# Editing a two-helix minibinder against prephenate dehydrogenase

The starting design was a 65-residue minibinder that laid two helices, joined by a loop, across a helical surface of prephenate dehydrogenase from Endozoicomonas.

Target sequence, possibly a single domain of the enzyme: MTTKTKAQALQEKLNESLKEIYTLALRADEQIEQYKNDDQGKFSAIFQKDSGFNVHADHFLPYLIEVSEDVQALDDVNEDELTAKLQPILNKIQLMSQVLQQFHAIA

Starting binder: SSNMTPAERARQRRQIRVLLRILRRLLRILRRFRRRAPGYRRTLDRQIRIVEEMIEFFEEELRRA

Predicted starting complex, target first:
């Protein structure tokens, strides 16, 4: 009787999602470097104080690292607390996906 | 464990509904992203499938509770 826990199954799905977001974030960070040469500092403002992220950066990758650490921390969470700990993770993924969609769609 | 009190079960159900709301909004964002960025269609299709699977998982959790 060796079945995955709910936490393990959800961590696997979240890690798969982060892998796809990583592809999108790398391309966006390449373009952010280009935009910095053209005075594009507004991207750091998008991820500032009201985002729920602890990191404050002008590239996507540091934010993705924070989410990956949050997902890894689910190893220490019992099943009673899982849904509460998932909420900020899913909010962060939603926010990143929204900004990445806007960033890439105007190209 | 599976012997939660009724109050604990009710709280869990409320939290699951919050998660589903977030996941459904994310799904809408990803579908728009896919339409507007065709160069990333394969990546976004995989991500959409993952989100759909998470939605199914939590919808099943509500049915069991």
């Amino acid at each position: 009787m060796t079945t995955k826990t709910k936490a393990q199954a959800l961590q696997e799905k979240l890690n798969e999602s982060l892998k796809e977001i990583y592809t999108l974030a790398l391309r966006a960070d390449e373009q952010i470097e280009q935009y910095k040469n053209d005075d594009q500092g507004k991207f750091s403002a998008i991820f500032q104080k009201d985002s729920g992220f602890n990191v404050h950066a002008d590239h996507f990758l540091p934010y993705l690292i924070e989410v990956s650490e949050d997902v890894q921390a689910l190893d220490d969470v019992n099943e009673d607390e899982l849904t509460a700990k998932l909420q900020p993770i899913l909010n962060k993924i939603q926010l990143m996906s929204q900004v990445l969609q806007q960033f890439h769609a105007i190209a | 464990s599976s012997n939660m009190t009724p109050a604990e079960r009710a709280r869990q159900r409320r939290q699951i509904r919050v998660l589903l709301r977030i996941l459904r909004r994310l799904l809408r964002i990803l579908r728009r992203f896919r339409r507007r960025a065709p160069g990333y269609r394969r990546t976004l299709d995989r991500q959409i499938r993952i989100v759909e699977e998470m939605i199914e998982f939590f919808e099943e959790e509500l049915r069991r509770a």

The binder's first helix followed the target from T83 to A105, with L19, I22 and L23 gathered around the target's L90. Binder F33 and the loop residue Y40 both met the target's L24 and H104. The second helix ran along the target from K6 to L24, where binder R46, E53 and E61 formed salt bridges with E20, K13 and K6, respectively.

All structures here were predicted, and every outcome came from scoring those models rather than from measurement. Each variant was made from the best design so far and compared with it, and edits always refer to binder residues.

## E53->T

E53->T, in the second helix, ranked far worse than the starting design and was dropped. Glutamate had rested against the target's K13 and paired with its charge, whereas the variant could not be placed reliably on the target. Threonine is short and branches next to the backbone, which suits helices poorly, so either reach or helix stability may have suffered.

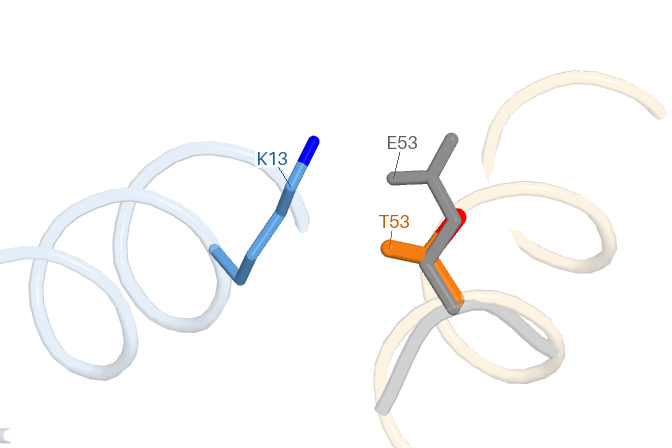
E53->T beside the target's K13, with the old side chain in gray, the new one in orange and target residues in blue. These views use one predicted model apiece and draw its polar contacts as dashes; the discussion ignores those that don't recur across predictions.

## V18->S/Y40->F

V18->S/Y40->F scored far above the starting design, and both edits were carried forward. In the first helix, valine had simply leaned on the target's Q87, while serine hydrogen-bonded to it. In the loop, phenylalanine kept tyrosine's contacts with the target's L24, R27 and H104. Binder R36 also gained a backbone hydrogen bond with the target's I106. A polar partner for Q87 or a more hydrophobic ring beside L24 could have helped, but the edits were not separated.

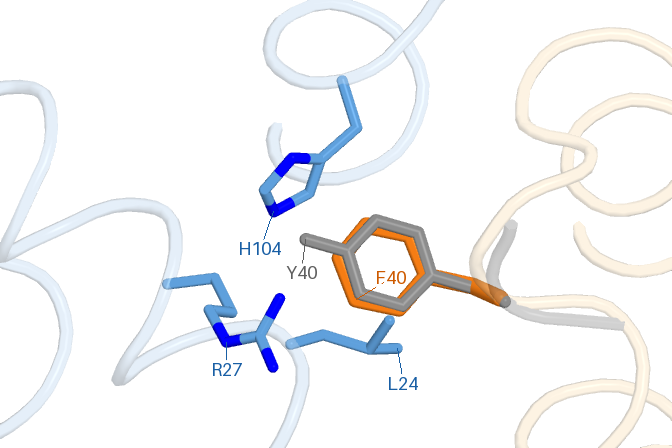
Y40->F among the target's L24, R27 and H104.

## R25->N

R25->N was a better predicted binder and became the best design so far. Arginine in the first helix had lain against the target's Q94; asparagine kept that contact and added a hydrogen bond. Amides can both donate and accept such bonds, making this new pairing a plausible source of the gain.

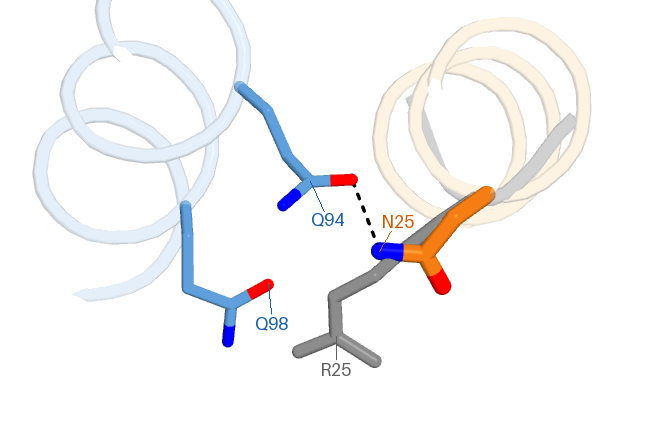
R25->N near the target's Q94 and Q98.

## L30->D/M54->L

L30->D/M54->L was superior by the score, and both edits were kept. Leucine at position 30 had only grazed the target's S97, whereas aspartate accepted a hydrogen bond from it. In the second helix, L54 lay against the target's K13 just as methionine had. The backbone of binder F33 gained a hydrogen bond to the target's Q101, while binder A37 lost contact with H104. Leucine is less flexible than methionine and may have fitted lysine's hydrocarbon stem better, but this variant alone could not apportion credit.

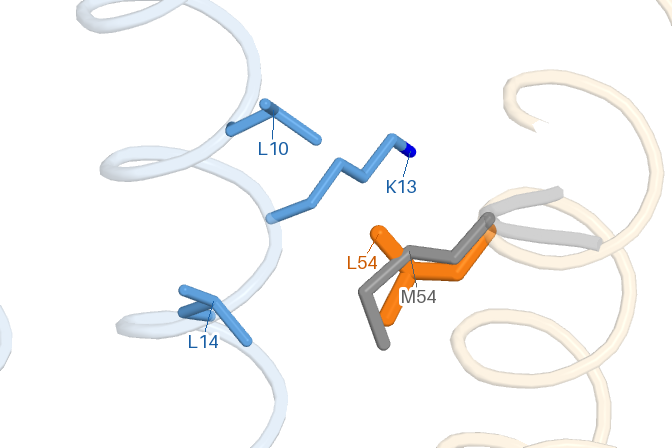
M54->L near the target's L10, K13 and L14.

## R32->L/R36->H

R32->L/R36->H ranked about level with the best design so far and was not adopted. Near the end of the first helix, L32 still touched the target's Q101 but could not make arginine's hydrogen bond. R36 had only brushed the target's Q101 and A105, and histidine brushed Q101 alone. Binder F33 also lost its backbone bond to Q101, so these polar links appeared dispensable.

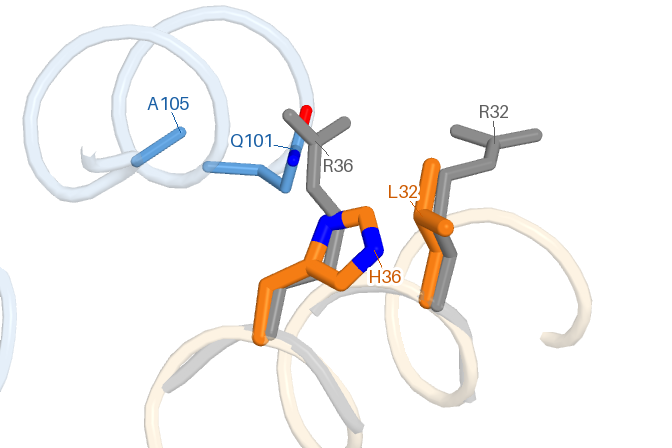
R32->L/R36->H near the target's Q101 and A105.

## Q12->M

Q12->M was a far poorer predicted binder and was discarded. This glutamine, early in the first helix, had made no consistent contact with the target, yet the methionine variant had no dependable binding pose. The contacts did not explain the loss.

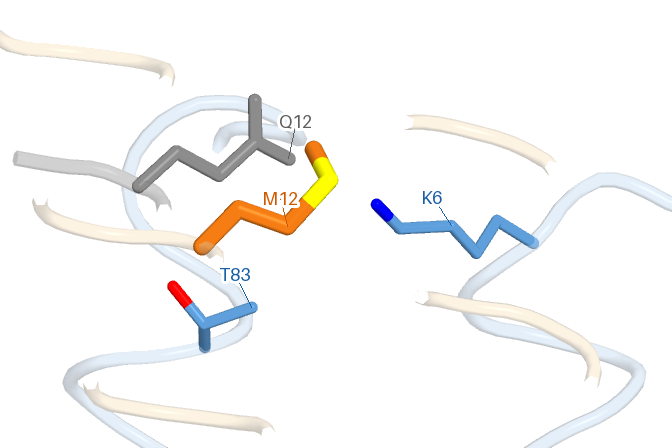
Q12->M, with the variant laid onto the earlier design's pose, near the target's K6 and T83.

## S18->R/L54->I

S18->R/L54->I scored below the best design so far and was set aside. Arginine gave up serine's hydrogen bond to the target's Q87 and hardly reached that residue. Isoleucine maintained the contact with the target's K13, and binder E61 gained packing against K6. A poor fit for bulky arginine or isoleucine's lower helix preference could have been responsible.

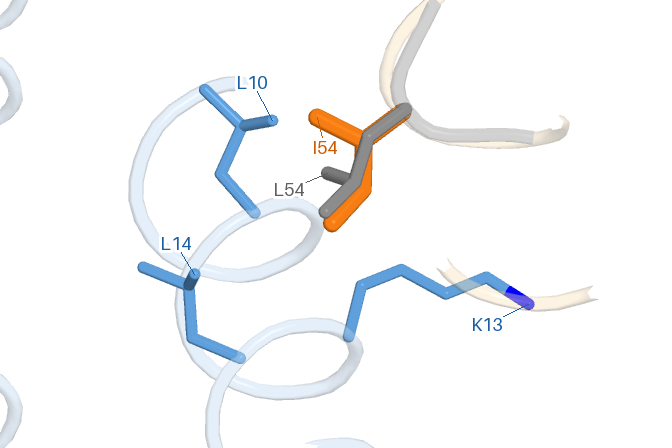
L54->I near the target's L10, K13 and L14.

## R32->H/F33->N

R32->H/F33->N was inferior by the score, so neither edit was kept. Histidine preserved both the packing and the hydrogen bond with the target's Q101. F33 had spanned the target's L24, L100, Q101 and H104, but asparagine touched only Q101 and lacked the backbone bond. Binder D30 also lost its bond to the target's S97, while F40 picked up T23. Removing a large ring from a partly hydrophobic patch was the likelier cause, though it was not tested alone.

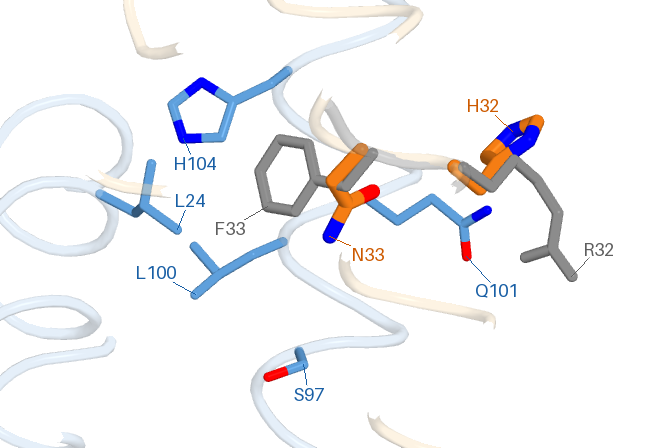
R32->H/F33->N with the target's L24, S97, L100, Q101 and H104.

## L19->A/E53->D

L19->A/E53->D left the ranking essentially unchanged and was not carried forward. Binder L19 had covered the target's T83, L86, Q87 and L90, while alanine only skimmed L90. Aspartate retained the packing and salt bridge with the target's K13, and binder E61 gained packing against K6. Despite its broad contact, L19 seemed replaceable, unless the accompanying changes masked a cost.

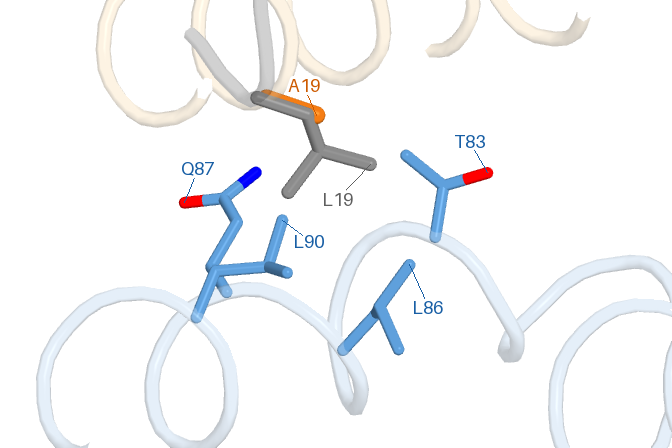
L19->A facing the target's T83, L86, Q87 and L90.

## I22->V/L23->Q

I22->V/L23->Q was expected to be a much weaker binder and was rejected. The smaller valine still met the target's L90 and Q94 but lost N91. Glutamine remained against the target's L90, which binder F58 now touched too. Trimming one hydrophobic side chain and making its neighbour polar probably left L90 less well buried, although the share of each edit was unknown.

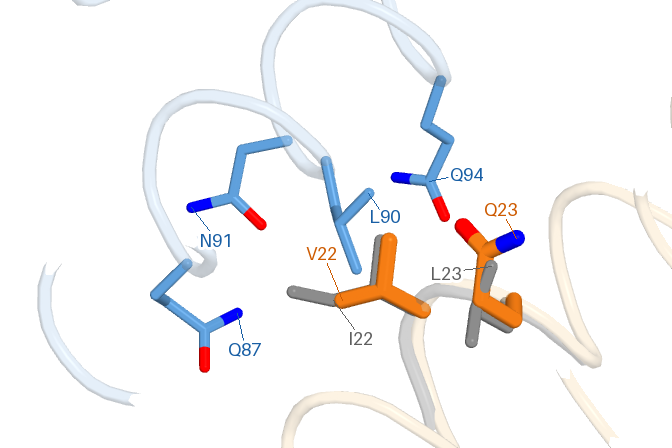
I22->V/L23->Q with the target's Q87, L90, N91 and Q94.

## E53->Q

E53->Q scored about the same as the best design so far, which stayed in place. Glutamine lay along the target's K13 and substituted a hydrogen bond for the salt bridge. Negative charge thus appeared unnecessary here. Glutamate, aspartate and glutamine all offer lysine a carboxylate or amide oxygen, which threonine, tried in the starting design, lacked.

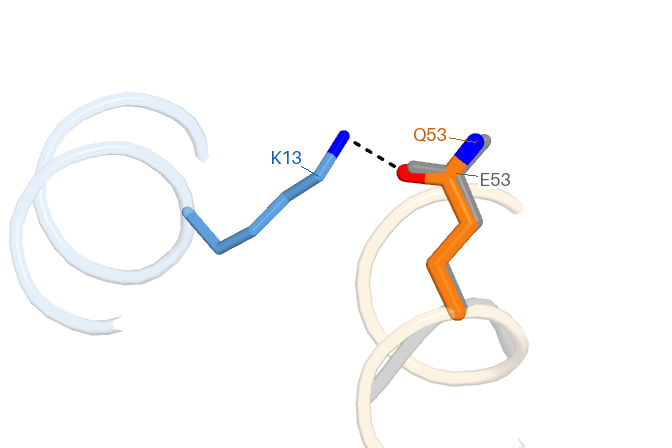
E53->Q beside the target's K13.

## D30->M/F40->D

D30->M/F40->D ranked far worse and was dropped. Methionine lost the hydrogen bond to the target's S97, making only glancing contact with it and L24. In the loop, D40 formed a salt bridge with the target's R27 and still touched L24, but no longer reached H104. Binder L44 gained contact with L24, and F33 lost its backbone bond to Q101. The new charge pair may have been a poor trade for an aromatic ring.

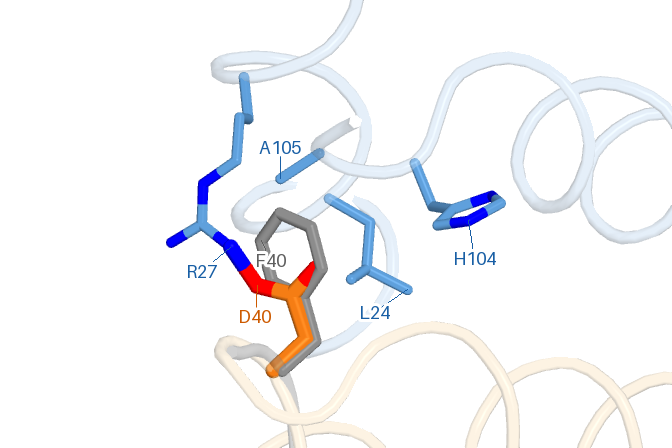
F40->D with the target's L24, R27, H104 and A105.

## L23->F/F40->D

L23->F/F40->D scored far below the best design so far and was not kept. Phenylalanine at position 23 stayed against the target's L90, although binder I22 lost contact with N91. D40 touched the target's L24 and R27 and again gained the salt bridge while losing H104. The recurring loss with different partner edits pointed toward F40->D, perhaps because desolvating a carboxylate beside leucine is costly. Crowding by F23 could also have contributed.

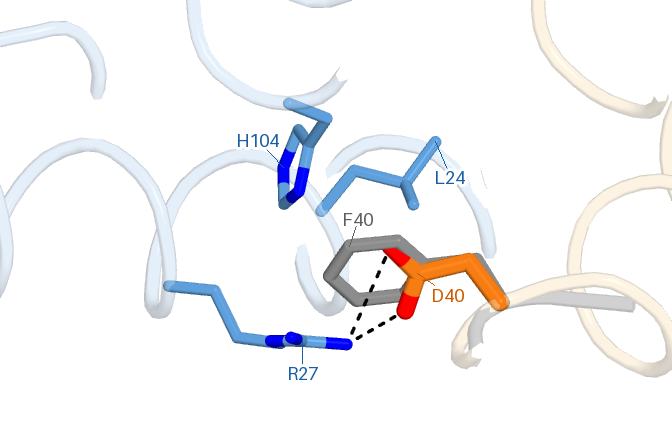
F40->D among the target's L24, R27 and H104.

## L19->V/N25->R

L19->V/N25->R was neither a better nor a poorer predicted binder, and was not adopted. Of leucine's contacts, valine retained only the target's L90. Binder I22 shifted from the target's Q94 to Q87, and L26 moved against Q94. Unlike the starting arginine, this R25 hydrogen-bonded to Q94 as well as touching it, suggesting that the bond mattered more than which residue supplied it.

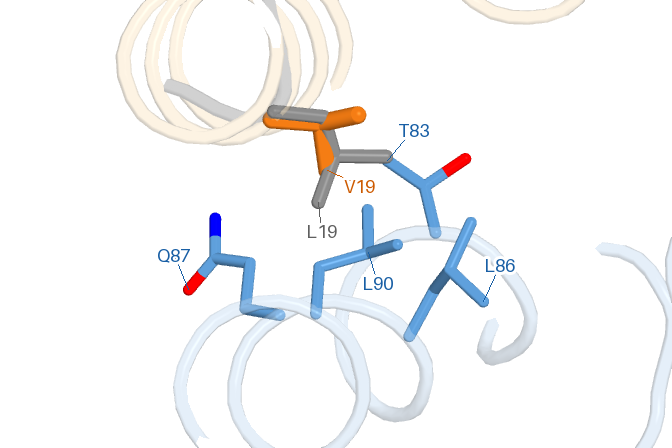
L19->V facing the target's T83, L86, Q87 and L90.

## D30->L

D30->L ranked about the same, so aspartate was retained. The restored leucine made only faint contact with the target's S97 and no hydrogen bond. Binder A37 regained the target's H104, while F33 lost its backbone bond to Q101 and T43 lost contact with T23. Since undoing L30->D made little difference, M54->L probably supplied most of that pair's earlier gain.

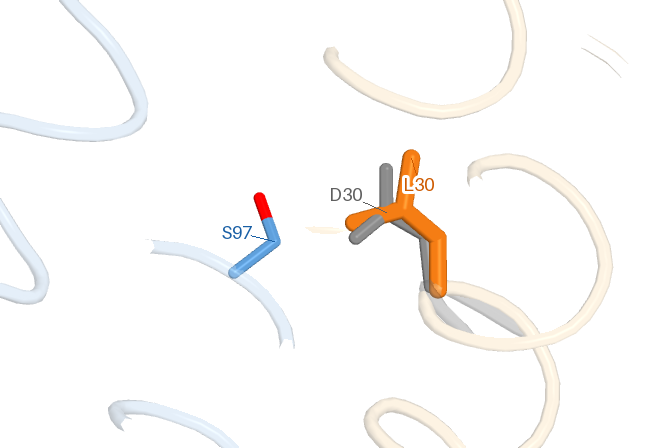
D30->L beside the target's S97.

## S18->I

S18->I scored on a par with the best design so far and was not carried forward. Isoleucine rested against the target's Q87 in place of serine's hydrogen bond, so either kind of contact seemed adequate. This hinted that Y40->F drove the earlier large gain, without proving it.

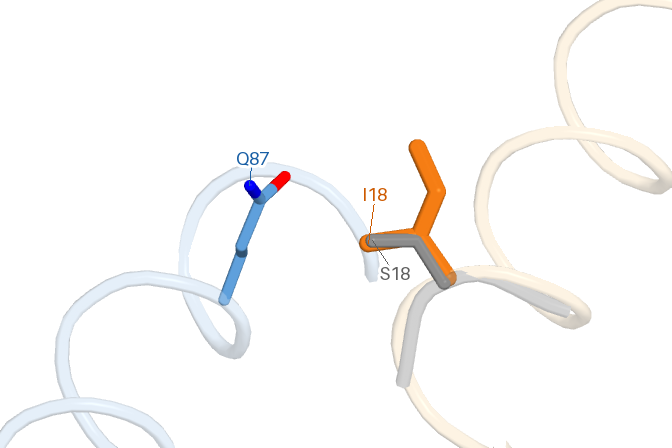
S18->I beside the target's Q87.

## The final design

The best design overall carried V18->S/R25->N/L30->D/Y40->F/M54->L. It ranked far better than the start, and its interface was predicted with confidence.

Final binder: SSNMTPAERARQRRQIRSLLRILRNLLRIDRRFRRRAPGFRRTLDRQIRIVEELIEFFEEELRRA

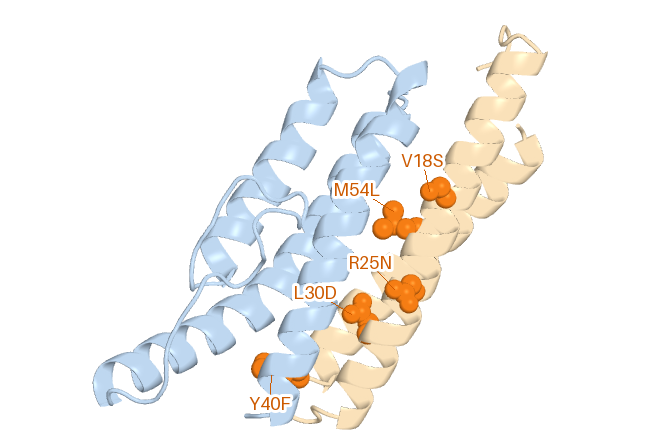
The whole final complex, with the target in pale blue, the binder in pale orange and side chains that differ from the start as orange spheres.

## What this target wants from a binder

The predictions favored hydrophobic cover at two sites: binder I22 and L23 over the target's L90, and phenylalanines at 33 and 40 against its L24 and H104. Leucine was preferred at binder position 54, beside the target's K13. These preferences rested largely on paired edits.

Among polar contacts, the models favored a hydrogen bond from binder position 25 to the target's Q94, and a carboxylate or amide at 53 facing K13. Binder R46 and E61 formed salt bridges with the target's E20 and K6, but were never edited. Binder positions 18, 19, 30, 32 and 36 tolerated at least some substitution.

The predictions argued against T53 and M12 in the binder and, less directly, against D40, N33 and the pairs V22/Q23 and R18/I54. Above all, they favored keeping the aromatic and hydrophobic contacts over exchanging them for polar ones, even when a salt bridge was gained.